Student: The target is a phasin domain-containing protein from Sphingomonadales: MAKDPGKGSIDDMAEPLKAAGEAMKASGQKAAENSAALATRVIDHAEANTREAFAALRAAAQANSLPEVLELQTRYMQEQGNRSMTQVKEISEMIARFGRDSIETFKR

The starting binder is: NKFRRKVFGKVTKFAILEVVFQVTLFAKALRILDKIADGGDEEDIEKELKKLPDLTKDWQEIQGEIQEDLVELVEEDDD

Backbone model:
Amino acid sequence: MAKDPGKGSIDDMAEPLKAAGEAMKASGQKAAENSAALATRVIDHAEANTREAFAALRAAAQANSLPEVLELQTRYMQEQGNRSMTQVKEISEMIARFGRDSIETFKR
Amino acid sequence: NKFRRKVFGKVTKFAILEVVFQVTLFAKALRILDKIADGGDEEDIEKELKKLPDLTKDWQEIQGEIQEDLVELVEEDDD
């Protein structure tokens, strides 16, 4: 039957991505002082994740057997899963701190 | 060589999905910061923040499926 009529297909993602891009422009200028540390942390996370992904691809290409590729891939997946959980927690805690600081300023 | 292409396909798909996940997370984080800057409600902001780890759970399920496919490929090639 229809899989997910409410779930967006790739074709339906174009308009939400455009709206996200516009919000990023407006938020980036307003939040430059308050979120520079947040943006830097997200960029550091993306760089680390991308570097590890390419290292895993390179190691798999140089492996001499399929069991060796499986071992390398399993280790990479476990490390990336743990890293992603830590990364999301760090970002969430930073945003919560910025929210508390903004509310405290507004109260004054 | 033959099975190497199948394995590369799975590993490449995983790397692409990781990039999509990071972009999605970053866009959601920026929307929350925009709500904070506009003076959004503290409870609404906290609820949105608590939803971010759900993306990680969805991502981990996809990782598990790809790993299961890789195990099956190795077992079939061994005989």

Tutor: Every structure and binding change here is a computed prediction, not a laboratory measurement.

Student: Is T12->L + F21->S in the binder harmful or helpful to the complex?

Tutor: The start has no reliable pose, so neither residue has assignable contacts. The predicted effect is roughly neutral. This design cannot be placed either, and the start remains the incumbent.

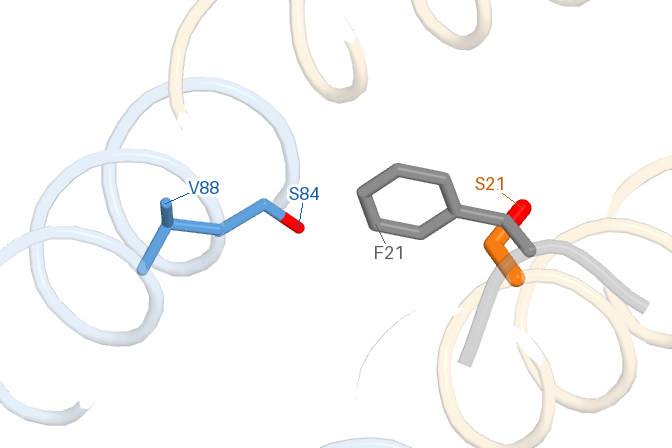
F21->S is shown near target S84 and V88, with the old side chain gray, the new one orange and target residues blue. Only one of the repeated predictions is pictured each time, with dashes for its possible hydrogen bonds; the description keeps to bonds found in a majority of the models.

Student: How would F14->Q + A15->P change engagement?

Tutor: Both sit in helix 1, with no known partners. Predicted engagement strengthens greatly, making this the incumbent. Q14 meets target Y76, and P15 rests against target A53 and F54. Proline's compact ring may suit that nonpolar patch, but either mutation could be responsible.

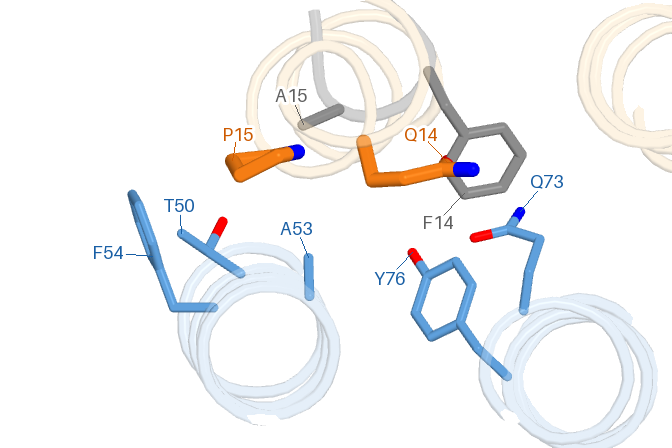
F14->Q + A15->P is shown with target A53, F54 and Y76.

Student: By your best estimate, does P15->W + L33->Y strengthen, weaken or preserve binding?

Tutor: P15 contacts target A53 and F54, while L33, farther along helix 1, contacts target N34, L38 and F98. Binding weakens sharply, by this estimate. No dependable pose remains, perhaps because one or both aromatic rings are too bulky.

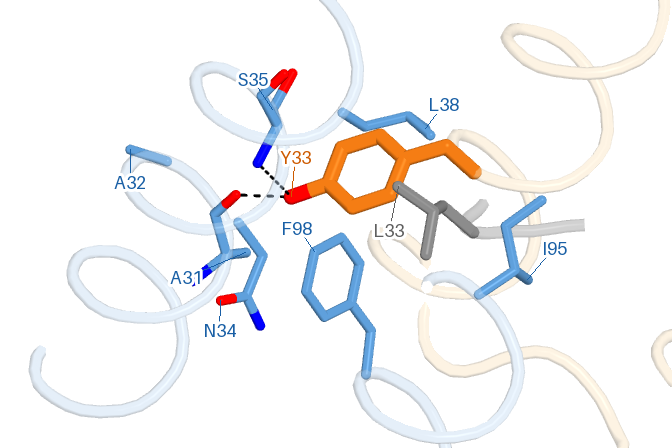
L33->Y is shown with target N34, L38 and F98.

Student: True or false: A29->L + L52->F strengthens binding.

Tutor: A29 in helix 1 touches target I95, and L52 in helix 2 touches target S92. False; predicted binding gets much weaker. The pose becomes uncertain, and since both side chains grow, crowding is plausible.

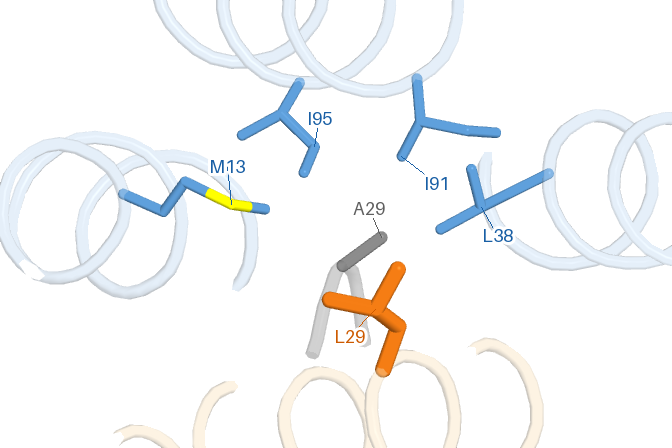
A29->L is shown with target L38, I91 and I95.

Student: Would A29->N + L52->F lose grip on the target?

Tutor: The original residues again touch target I95 and S92. Yes, the modelled grip loosens greatly, leaving no clear pose. Polar asparagine may suit this greasy surface poorly, though the shared L52->F could explain both losses.

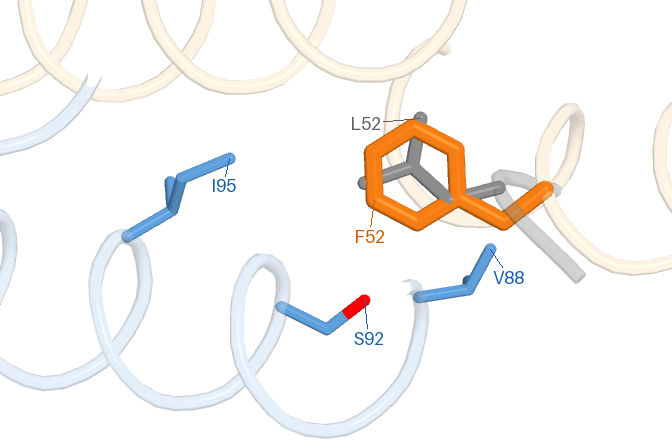
L52->F is overlaid on the earlier pose beside target V88, S92 and I95.

Student: Where does L25->M + A29->L stand relative to the incumbent?

Tutor: L25 lies against target V88 and I91, a helical turn from A29 and its target partner I95. The prediction puts it far behind, with no trustworthy placement. Leucine at 29 is again a suspect, but methionine may also fit poorly.

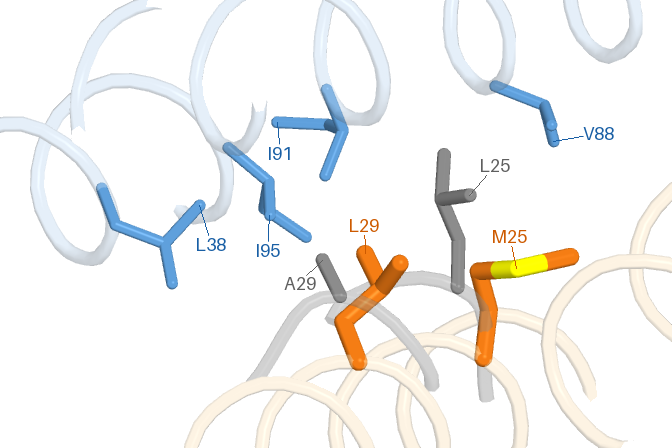
L25->M + A29->L is shown with target L38, V88, I91 and I95.

Student: Is L25->F + V74->D harmful or helpful?

Tutor: L25 contacts target V88 and I91, while V74, late in helix 2, contacts target L66, P67 and L70. Harmful, as predicted. F25 keeps both partners, but D74 loses target P67. Elsewhere, binder R4 gains a hydrogen bond to the backbone of target A61, while contacts including binder Q22 with target H45 disappear. Putting a charge against leucines probably costs something.

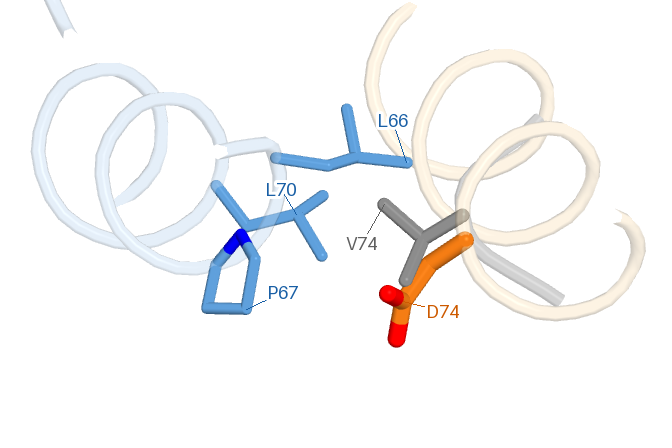
V74->D is shown with target L66, P67 and L70.

Student: How would P15->G + L73->F change engagement?

Tutor: P15 sits on target A53 and F54, and L73 only grazes target L66. Computed engagement weakens severely, and the pose is no longer credible. Glycine removes the ring's packing surface and adds flexibility, a likely cause, though F73 may contribute.

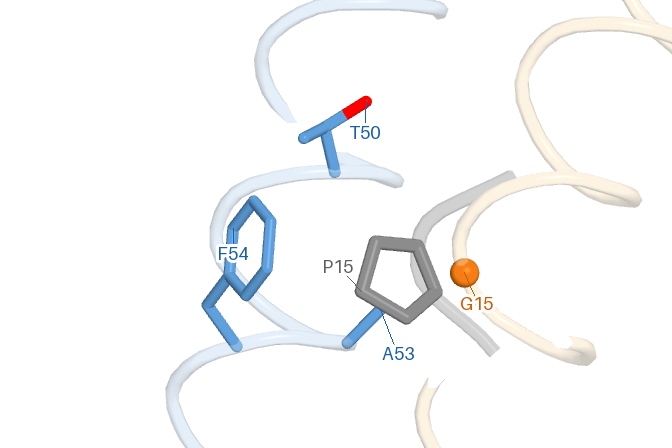
P15->G is shown with target T50, A53 and F54.

Student: Would you estimate that Q63->H + I66->A strengthens, weakens or preserves binding?

Tutor: In helix 2, Q63 contacts target M77 and I66 brushes target Q73. Preserves it, by this estimate, so the incumbent stays. H63 keeps that methionine contact, A66 has no steady partner, and binder E18 loses its hydrogen bond to target N49. Both mutated positions seem tolerant.

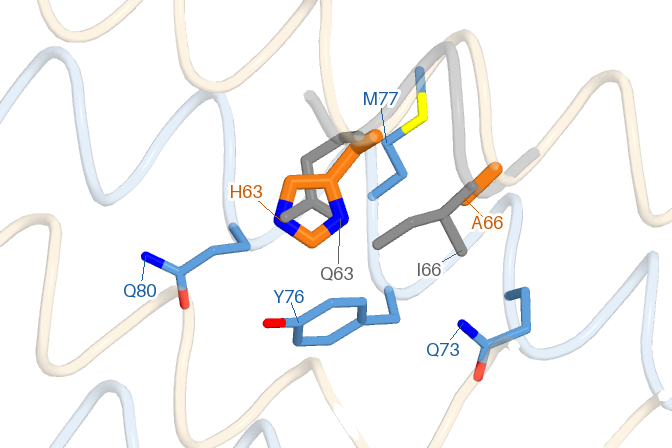
Q63->H + I66->A is shown with target Q73 and M77.

Student: True or false: L25->A + L52->M strengthens binding.

Tutor: L25 covers target V88 and I91, and L52 meets target S92. False; predicted binding is far weaker, without a settled pose. Alanine may leave a hydrophobic gap, although its effect cannot be separated from methionine's.

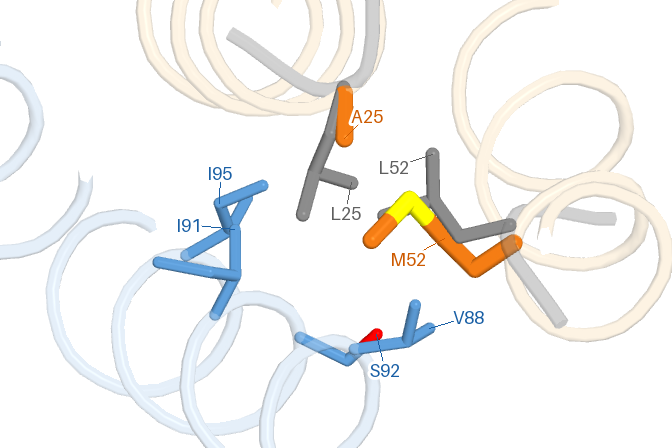
L25->A + L52->M is overlaid on the earlier pose beside target V88, I91 and S92.

Student: Would L49->I + Q63->A lose grip?

Tutor: L49 in helix 2 touches target S92, I95 and A96, and Q63 touches target M77. No, the expected grip stays about the same, and the incumbent stands. I49 loses only target A96, A63 still reaches the methionine, and binder E18 again loses its bond to target N49. Most packing survives, which may explain the tolerance.

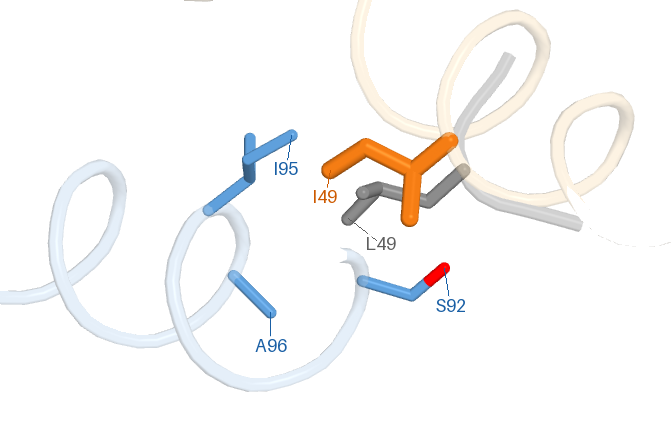
L49->I is shown with target S92, I95 and A96.

Student: Where does V11->I + A37->Q stand against the incumbent?

Tutor: In helix 1, V11 contacts target L57, while A37 skims target S27 and A31. It is predicted to be ahead and becomes the incumbent. I11 adds target Q73, and Q37 settles against target A31. Longer side chains may close small gaps at either site.

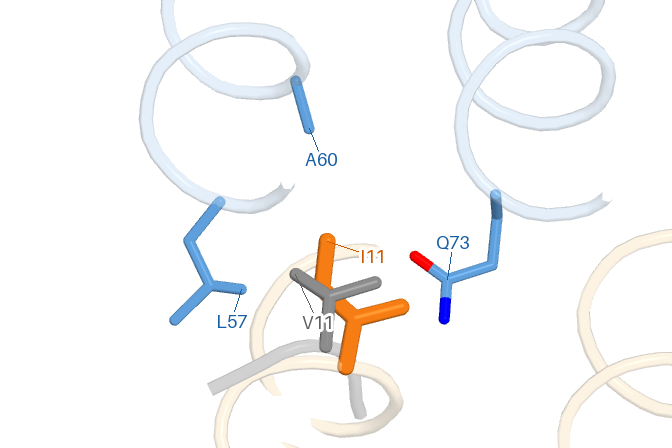
V11->I is shown with target L57, A60 and Q73.

Student: Is A29->Y + E42->Q harmful or helpful?

Tutor: A29 now contacts target L38, and E42 in helix 2 just reaches target I103. Harmful, according to the prediction. Y29 meets target V42, I91 and I95, and Q42 rests on target I103. However, binder F8, P15 and E18 each lose a contact, suggesting that the large ring shifts helix 1.

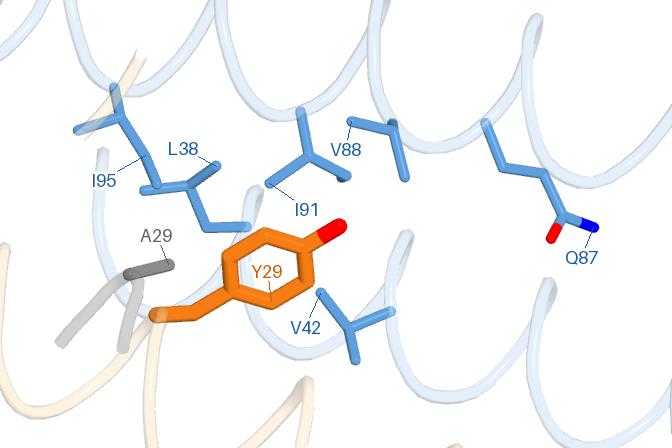
A29->Y is shown with target L38, V42, I91 and I95.

Student: How would A29->F + L70->M change engagement?

Tutor: A29 touches target L38, and the binder's L70 touches target Q73. Modelled engagement weakens drastically, with no reliable pose. Every larger residue tried at 29 accompanies a loss, suggesting limited room, though none is tested alone.

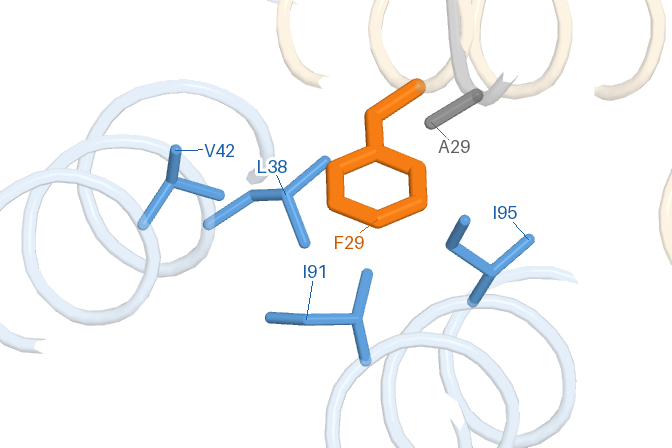
A29->F is shown with target L38, V42, I91 and I95.

Student: What is your estimate for F26->Y + T56->S: stronger, weaker or preserved binding?

Tutor: F26 in helix 1 covers target L38, A39 and V42; T56 in helix 2 meets target S84, M85 and V88. Preserved, by this estimate, so neither mutation is kept. Y26 retains the same partners, probably because the ring remains. S56 loses target V88 but hydrogen-bonds to target S84, perhaps an even trade.

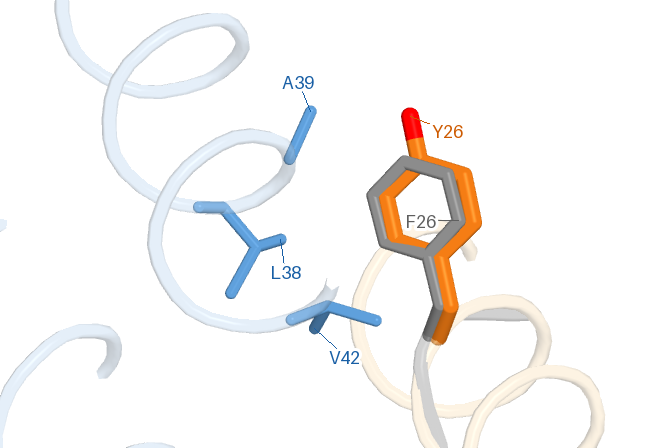
F26->Y is shown with target L38, A39 and V42.

Student: True or false: F3->A + D78->L strengthens binding.

Tutor: Near the binder's two ends, F3 contacts target S65 and L66, while D78 has no steady partner. True, predicted binding improves, giving a new incumbent. A3 only grazes target L66, but L78 meets target P67, and binder R4 and F8 gain target L66 and V69, respectively. Less bulk at 3, a nonpolar residue at 78, or both may seat this end better.

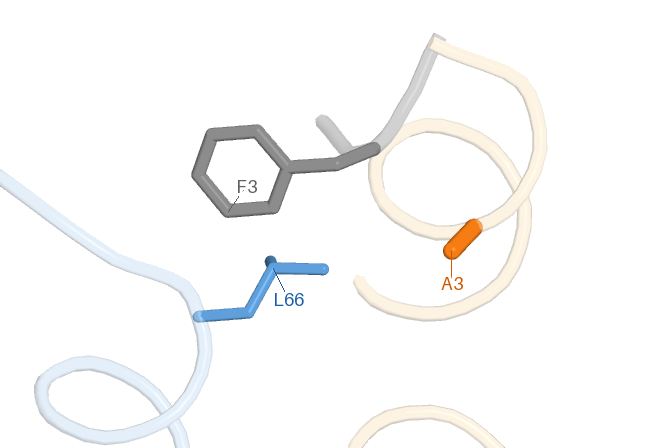
F3->A is shown in overlay beside target L66.

Student: Would I11->P + Q14->M lose grip?

Tutor: I11 contacts target L57 and Q73, and Q14 contacts target Y76. Yes, the predicted grip loosens greatly. M14 keeps its partner, but P11 scarcely reaches either of its own, and the recent gains at binder R4, F8 and L78 vanish. Proline at 11 may both remove packing and distort the helix.

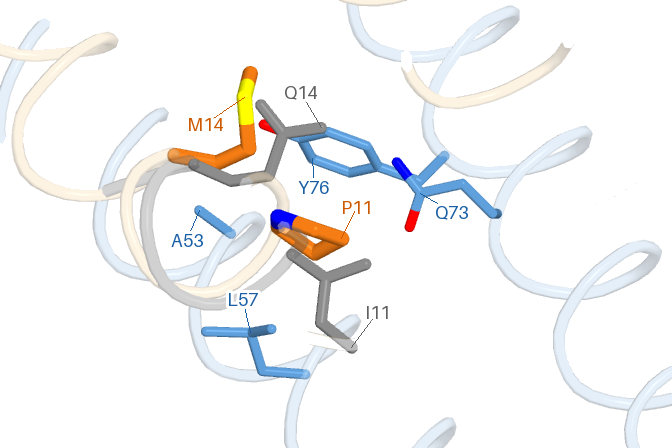
I11->P + Q14->M is shown in overlay with target L57, Q73 and Y76.

Student: Which design is best overall?

Tutor: The one carrying F14->Q + A15->P, V11->I + A37->Q and F3->A + D78->L. It is predicted to bind far better than the start, with a confidently modelled interface: NKARRKVFGKITKQPILEVVFQVTLFAKALRILDKIQDGGDEEDIEKELKKLPDLTKDWQEIQGEIQEDLVELVEEDLD

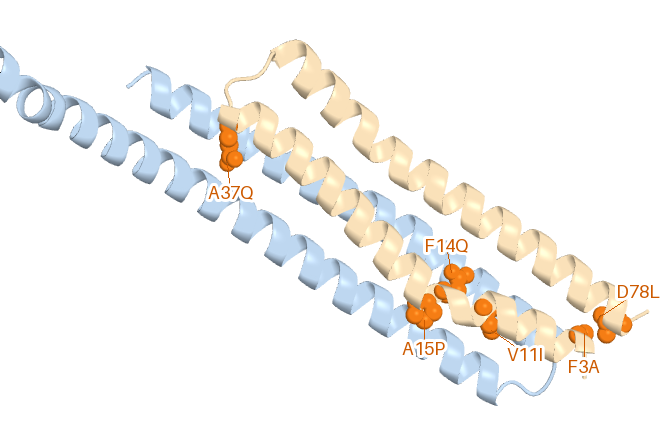
The final complex shows the target in pale blue and the binder in pale orange, with side chains changed from the start as orange spheres.

Student: What does this target want from a binder?

Tutor: The predictions favor a long, mostly hydrophobic face across two helices. In helix 1, they favor aromatic F8 against target A60, A61 and V69, branched I11 against target L57 and Q73, and the pair of Q14 and compact P15 against target Y76, A53 and F54. Farther along, they favor leucine at 25 for target V88 and I91, an aromatic ring at 26, small alanine at 29, leucine at 33 for target F98, and glutamine at 37 for target A31.

The middle is polar: binder E18 hydrogen-bonds to target N49, Y76 and Q80, and binder Q22 to target Q87, although the N49 bond appears dispensable.

In helix 2, the predictions favor aliphatic residues at 49 and 52 near target S92, and nonpolar V74 and L78 around target P67. Positions 56, 63 and 66 tolerate the substitutions tried.

They disfavor enlarging 29, replacing leucine at 25, 33 or 52, glycine or tryptophan at 15, proline at 11, and aspartate at 74. Because the mutations all come in pairs, each single-position preference remains an inference.